Biochemist: The target is a gammaproteobacterial MmcQ/YjbR family DNA-binding protein: MDIPALKAYCESLVGIRHDTKWGGVDVYSVHQTKMVCIFYDGGKMACKVPEDLFIMMAGIPGCRPAPHLARAGWIEFGEHCPLPTDELQNIISRSWHLVVNKLPKYVQNALRPGTLDAS

The starting design is an 84-residue minibinder: QPPPVDVDFFLDRLRIALERIRGRAEQEAMVDAASRLLRRIAPDLVSLRVRIEPLGGRLRVEFDYELRDGTRRRVAFEVPSRPN

The predicted pose of the binder on its target:
Amino acid sequence: MDIPALKAYCESLVGIRHDTKWGGVDVYSVHQTKMVCIFYDGGKMACKVPEDLFIMMAGIPGCRPAPHLARAGWIEFGEHCPLPTDELQNIISRSWHLVVNKLPKYVQNALRPGTLDAS
Amino acid sequence: QPPPVDVDFFLDRLRIALERIRGRAEQEAMVDAASRLLRRIAPDLVSLRVRIEPLGGRLRVEFDYELRDGTRRRVAFEVPSRPN
């Protein structure tokens, strides 16, 4: 996985805040503390996925339910994950949409003022 | 060295995911998306053919695939399916 490229992609998302937490975990959030994507030890990444993709991701080597976040629909993408960078960027983008879609409407409008969601 | 993608295991995960989807159009779209993904992540996969056949209130899905080492396999399953 190209961690620098994935972090740069997270930085490009509207409303993103970056924090570094205990143990050097890089956390990318919107609307204060609503996490979209995290990066941690061993070149690992985790983010939220739709339920049907959650089931499918267990069939891919190097992917697993994220520790402590599986109930929230998070998948961990490990060092050996075979997904190419563009697919991982698409997954990050979908995580942003999943998180944003649960925010209060006035917050959503500030993040997407009258435009369609980007594909 | 990372383990190769296990195509049979991947397709079994697809079957499980399809059982949770109600609509036939959504099921067919997921089969197509999963097939495109499998071709990208399984470098040993030489060919993959998919057939989808509605059977009343069920959907039959069949995969024929070949690996670089000459292995040829057929995986087929049925899931509950509702026309949209």
């Amino acid at each position: 996985m190209d961690i620098p490229a994935l972090k740069a992609y997270c930085e490009s998302l509207v409303g993103i805040r970056h924090d570094t937490k205990w143990g050097g975990v890089d956390v990318y959030s919107v609307h204060q503390t609503k996490m979209v994507c995290i990066f941690y030890d061993g070149g690992k990444m985790a983010c939220k996925v739709p339920e049907d993709l959650f089931i499918m991701m267990a069939g891919i080597p190097g992917c697993r339910p994220a520790p402590h976040l599986a109930r929230a629909g998070w998948i961990e993408f490990g060092e050996h994950c075979p997904l190419p960078t563009d697919e991982l960027q698409n997954i990050i983008s979908r995580s942003w949409h999943l998180v944003v879609n649960k925010l209060p409407k006035y917050v959503q409008n500030a993040l997407r003022p009258g435009t369609l969601d980007a594909s | 060295q990372p383990p190769p993608v296990d195509v049979d295991f991947f397709l079994d995960r697809l079957r499980i995911a399809l059982e949770r989807i109600r609509g036939r159009a959504e099921q067919e779209a997921m089969v197509d998306a999963a097939s495109r993904l499998l071709r990208r992540i399984a470098p040993d996969l030489v060919s993959l053919r998919v057939r989808i056949e509605p059977l009343g209130g069920r959907l039959r899905v069949e995969f024929d695939y070949e690996l670089r080492d000459g292995t040829r396999r057929r995986v087929a399953f049925e899931v509950p399916s509702r026309p949209n």

How does it sit?

Structural biologist: Its first helix lies against the target's Ile55, Met56 and their neighbours. Its second extends from target Asp52 to the Pro82–Glu87 stretch, while its opening loop meets target Pro61 and His80. All structures and binding effects here are computed, and would need confirming by experiment.

Biochemist: For the first trial, what does the binder replacement p.Arg13Gly do to binding?

Structural biologist: Predicted binding falls sharply. In the first helix, Arg13 hydrogen-bonds to the target's Ile55 backbone and touches Met56, Ala58 and Gly59. Glycine yields no reliable complex, perhaps because those side-chain contacts vanish.

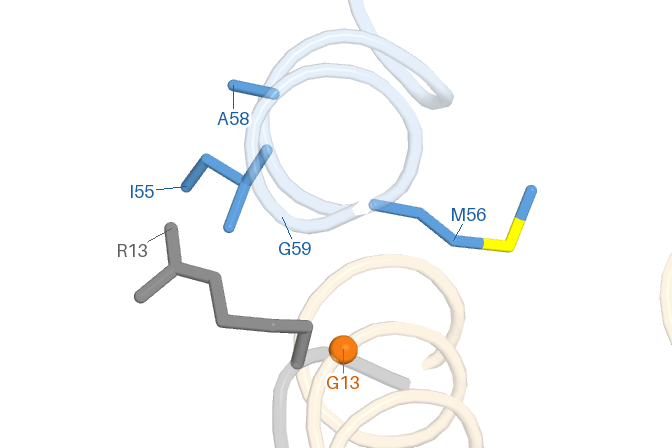
Replacement p.Arg13Gly (old side chain gray, new orange), with target Ile55, Met56, Ala58 and Gly59 in blue. Here and below, any dashes link polar atoms that lie close in one sampled model; the text follows the consensus of the predictions, so the two can differ.

Biochemist: Does p.Glu28Ile make the binder less effective?

Structural biologist: No, about equally effective in prediction. Neither side chain at this second-helix position steadily contacts the target, and Glu28 stays.

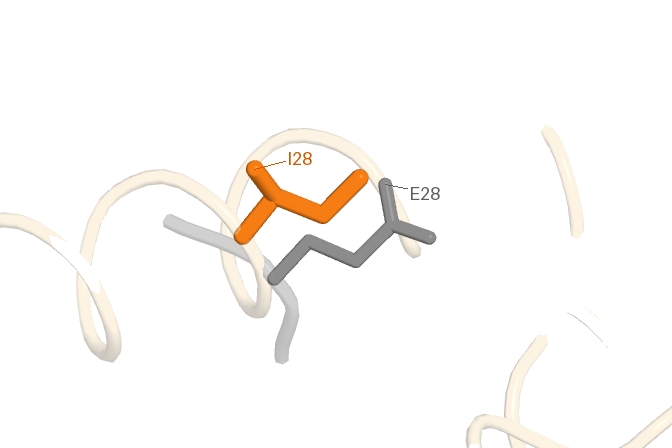
Replacement p.Glu28Ile, with no target residue close enough to draw.

Biochemist: Claim: p.Ala34Phe binds better than the current lead. Agree?

Structural biologist: Disagree; it is predicted to bind far worse. Second-helix Ala34 only grazes target Met56. Phenylalanine leaves the docking uncertain, possibly because these surroundings cannot accommodate its ring.

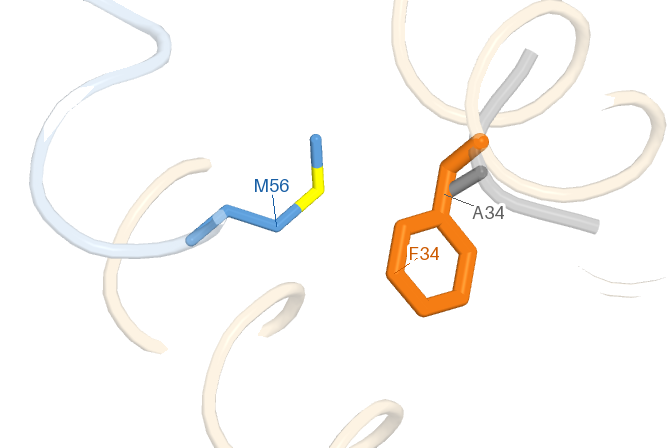
Replacement p.Ala34Phe beside target Met56.

Biochemist: Does p.Ala17Ile disrupt association?

Structural biologist: Yes, modelled association suffers badly. First-helix Ala17 rests against target Ile55. Isoleucine gives no dependable arrangement, suggesting too much bulk here.

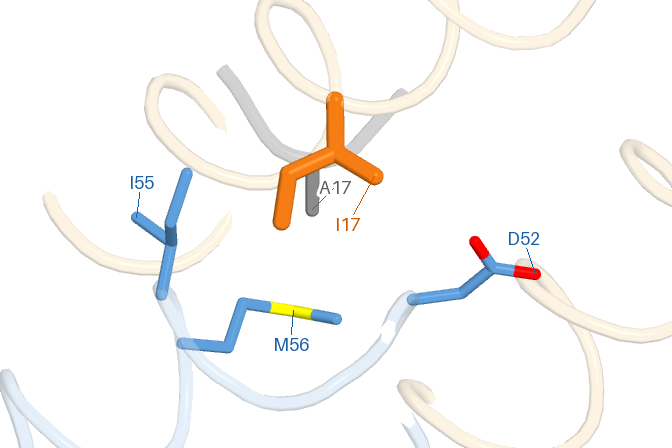
Replacement p.Ala17Ile with target Asp52, Ile55 and Met56.

Biochemist: Summarise the effect of p.Arg13Gln.

Structural biologist: Greatly reduced predicted binding, with no settled placement. Glutamine can donate hydrogen bonds, but may be too short to reproduce arginine's contacts around target Ile55.

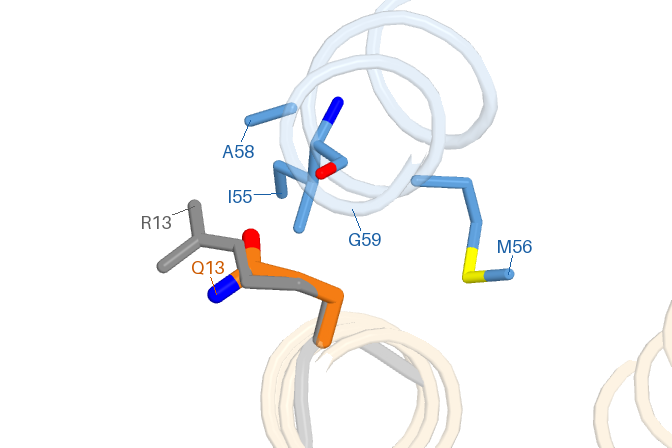
Replacement p.Arg13Gln overlaid on the earlier pose, with target Ile55, Met56, Ala58 and Gly59.

Biochemist: Is the binder less effective with p.Ile41Tyr?

Structural biologist: Yes, far less, as computed. Second-helix Ile41 nestles among target Ile60, Pro82 and Leu83. Tyrosine gives no trustworthy fit; its large ring and hydroxyl probably suit this nonpolar patch poorly.

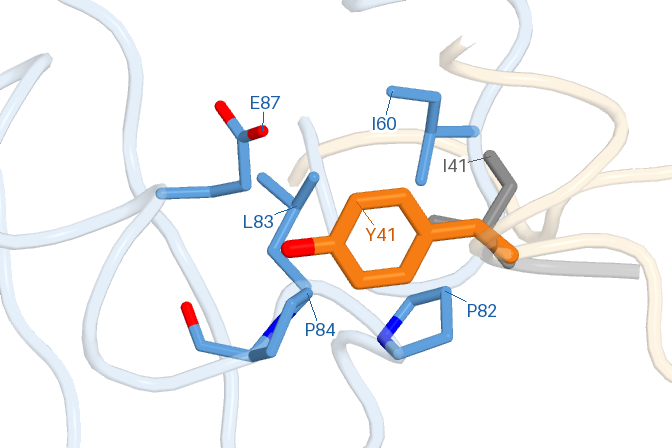
Replacement p.Ile41Tyr overlaid on the earlier pose, near target Ile60, Pro82 and Leu83.

Biochemist: Suppose I claim p.Arg40Trp improves binding.

Structural biologist: I disagree; predicted binding is much worse. Second-helix Arg40 lies against target Pro84 and forms salt bridges with Asp86 and Glu87. Tryptophan cannot pair with those charges, which may explain why no convincing complex emerges.

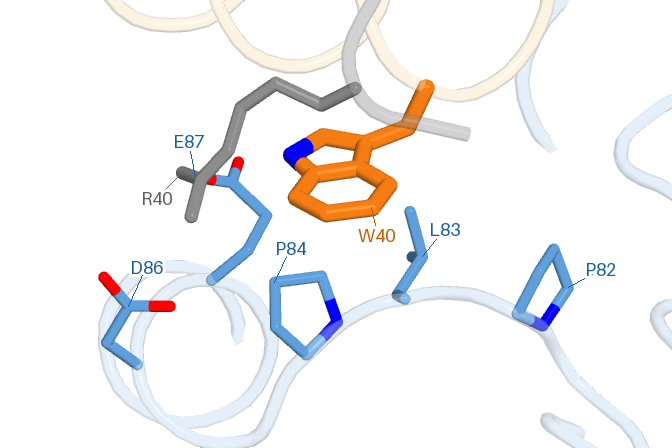
Replacement p.Arg40Trp near target Pro84, Asp86 and Glu87.

Biochemist: Do p.Pro3Gln and p.Ile41Tyr together disrupt association?

Structural biologist: Yes, severely, in the prediction. The loop's Pro3 normally touches target Pro61, and Ile41 the nonpolar patch, but this variant cannot be placed reliably. Tyrosine is already damaging alone, so glutamine's effect is unclear.

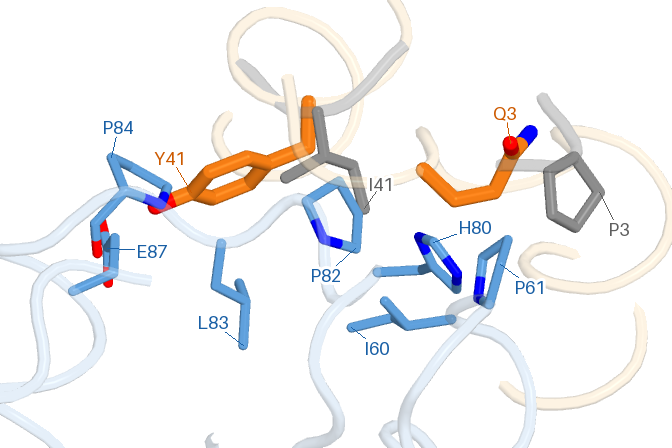
Replacements p.Pro3Gln and p.Ile41Tyr overlaid on the earlier pose, near target Ile60, Pro61, Pro82 and Leu83.

Biochemist: What follows from p.Arg40Ala?

Structural biologist: Much weaker computed binding and uncertain docking. Small and large neutral residues both fare badly, suggesting that arginine's pairing with target Asp86 and Glu87 matters. The starting design remains the current lead.

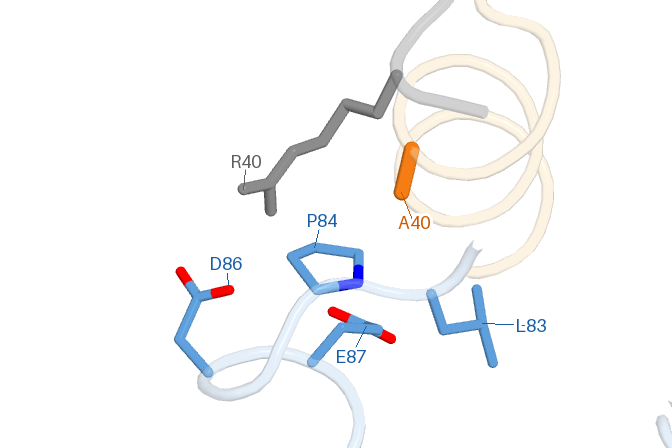
Replacement p.Arg40Ala near target Pro84, Asp86 and Glu87.

Biochemist: Does p.Met30Arg make the binder less effective?

Structural biologist: No, it is predicted to be more effective. Second-helix Met30 touches target Asp52 and Met56. Arginine gives up Met56 but stays against Asp52 and forms a salt bridge, probably a better match for that acid. This becomes the current lead.

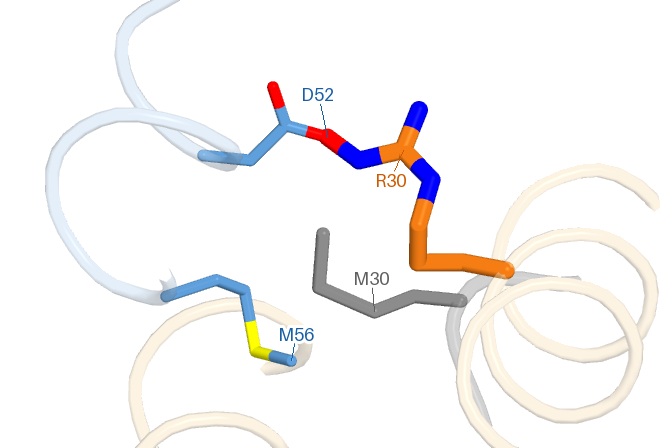
Replacement p.Met30Arg with target Asp52 and Met56.

Biochemist: Claim: adding p.Ala17Val makes a better binder. Agree?

Structural biologist: Agree, modelled binding improves, and valine is kept. Ala17 now touches target Asp52, Ile55 and Met56, as does valine, which may fill the space more snugly. The larger isoleucine may overfill it, though that trial lacks Arg30.

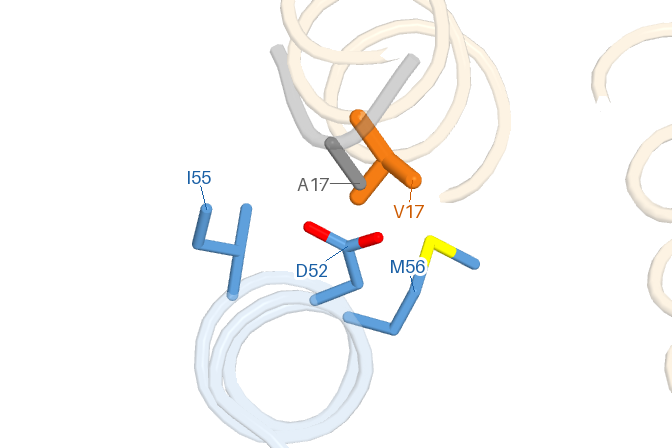
Replacement p.Ala17Val with target Asp52, Ile55 and Met56.

Biochemist: On this lead, does p.Ala34Phe disrupt association?

Structural biologist: No, predicted association is now promoted. Where alanine grazes target Met56, phenylalanine contacts Asp52, Leu53 and Met56. The binder's Arg30, Val17 or both presumably change how the ring fits. Phe34 joins the current lead.

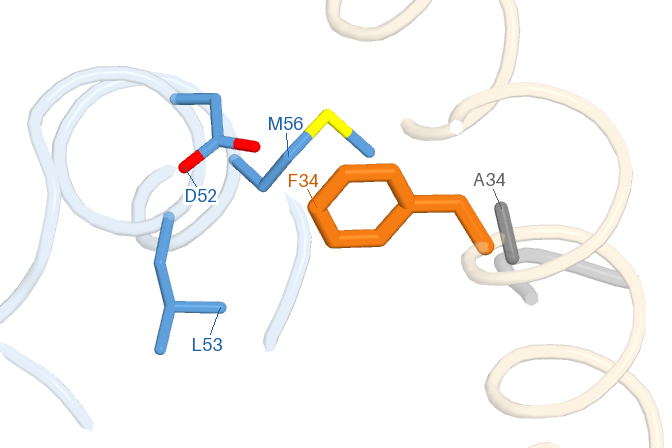
Replacement p.Ala34Phe with target Asp52, Leu53 and Met56.

Biochemist: Summarise the trial combining p.Leu14Arg and p.Arg20Thr.

Structural biologist: Greatly reduced predicted binding, without a reliable complex. In the first helix, Leu14 touches target Met56, while Arg20 touches Ile55 and pairs with Glu51. Burying a charge or losing that salt bridge could be responsible; this trial cannot separate them.

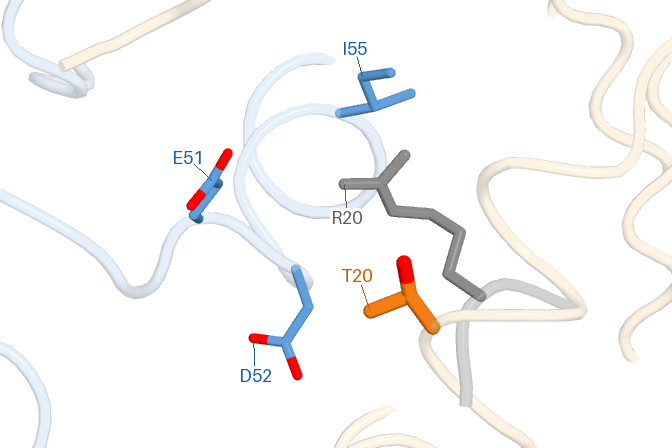
Replacement p.Arg20Thr with target Glu51, Asp52 and Ile55.

Biochemist: Does p.Ile41Met leave the binder less effective?

Structural biologist: No, about equally effective as modelled. Flexible, nonpolar methionine keeps isoleucine's contacts with target Ile60, Pro82 and Leu83, although binder Phe34 loses touch with target Asp52. Ile41 stays.

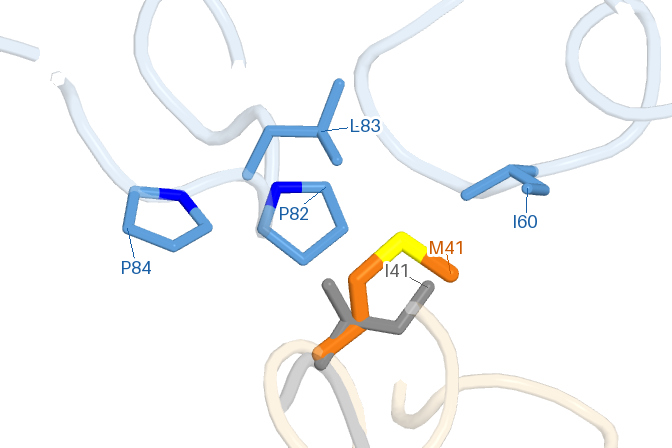
Replacement p.Ile41Met near target Ile60, Pro82 and Leu83.

Biochemist: Claim: p.Glu28Ile with p.Ala33Arg beats the current lead. Agree?

Structural biologist: Agree, predicted binding is better, and both are carried forward. Position 28 still makes no steady target contact. Neither does second-helix Ala33, whereas Arg33 approaches the target's similarly charged Arg94. Binder Arg20 and Phe34 also lose contact with target Ile55 and Asp52, respectively. These contacts don't explain the gain. The earlier neutral result for p.Glu28Ile hints at Arg33, but comes from a different background.

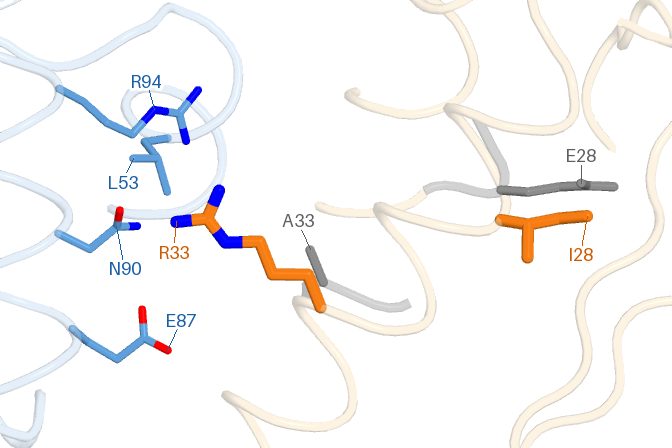
Replacements p.Glu28Ile and p.Ala33Arg, with target Leu53, Glu87, Asn90 and Arg94.

Biochemist: Does p.Glu26Val disrupt association?

Structural biologist: No, computed association is essentially unaffected. Neither residue at this second-helix position steadily engages the target, and Glu26 is retained.

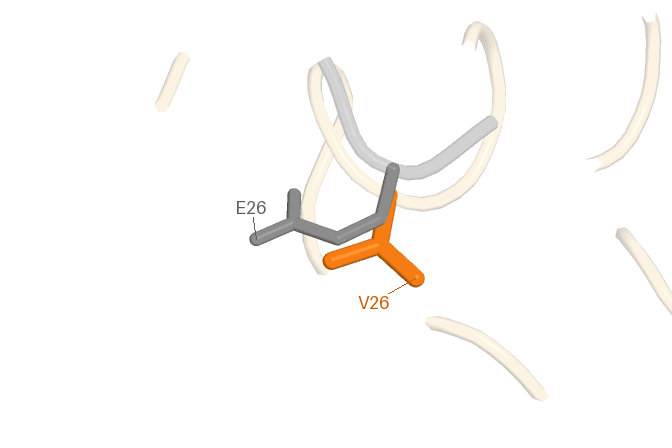
Replacement p.Glu26Val, with no target residue close enough to draw.

Biochemist: What do p.Arg13Trp and p.Arg20Lys do together?

Structural biologist: Predicted binding drops steeply, leaving no clear placement. In the current lead, Arg13 lies against target Ile55 and Met56, and Arg20 pairs with Glu51. Tryptophan may fit poorly, or the shorter lysine may miss the acid; neither can be singled out.

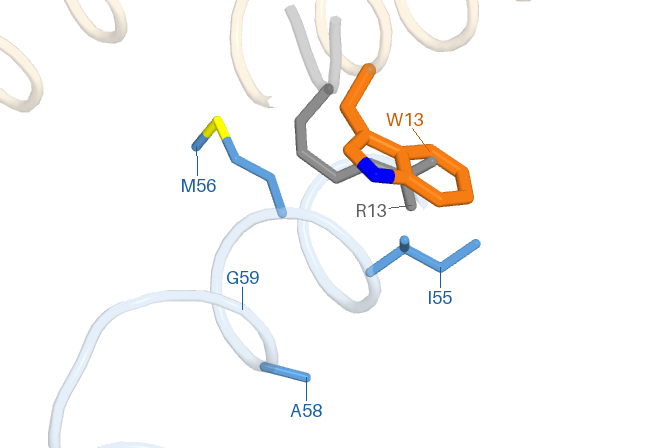
Replacement p.Arg13Trp with target Ile55, Met56, Ala58 and Gly59.

Biochemist: Does p.Phe34His make the binder less effective?

Structural biologist: Yes, far less in prediction. Phe34 rests on target Leu53 and Met56. Histidine gives no dependable complex, plausibly because its smaller, polar ring matches those hydrophobic side chains poorly.

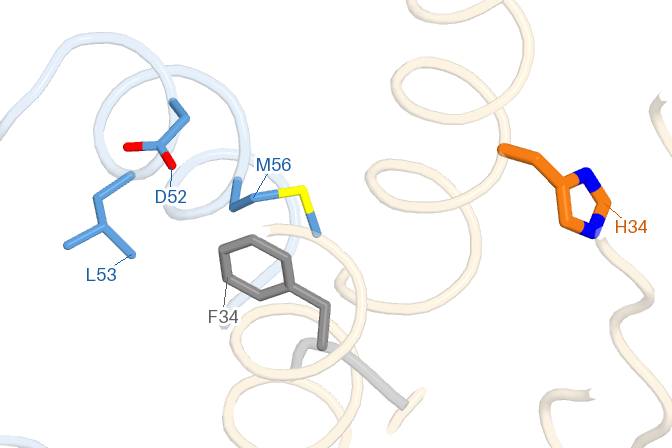
Replacement p.Phe34His overlaid on the earlier pose, with target Asp52, Leu53 and Met56.

Biochemist: Which design is best overall?

Structural biologist: The one carrying p.Ala17Val, p.Glu28Ile, p.Met30Arg, p.Ala33Arg and p.Ala34Phe. It is predicted to bind far better than the start, with a confidently modelled interface. Its sequence is: QPPPVDVDFFLDRLRIVLERIRGRAEQIARVDRFSRLLRRIAPDLVSLRVRIEPLGGRLRVEFDYELRDGTRRRVAFEVPSRPN

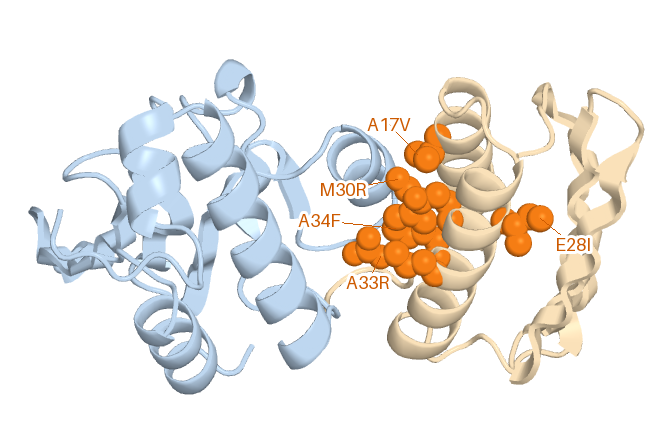
The final complex, with the target pale blue, the binder pale orange and side chains differing from the start as orange spheres.

Biochemist: So what does this target want from a binder?

Structural biologist: The predictions favor hydrophobic packing flanked by salt bridges. The binder's Phe10, Leu14, Val17 and Phe34 gather around target Met56, while isoleucine or methionine at 41 covers target Ile60, Pro82 and Leu83. Binder arginines at 20, 30 and 40 meet target Glu51, Asp52 and the Asp86–Glu87 pair, respectively, and Arg13 is favored beside target Ile55.

They disfavor shortening binder Arg13, neutralising position 40, and placing tyrosine at 41 or histidine at 34. Added bulk needs care: isoleucine at 17 fares badly in the starting design, and phenylalanine at 34 helps only in the trial where Arg30 and Val17 are already present.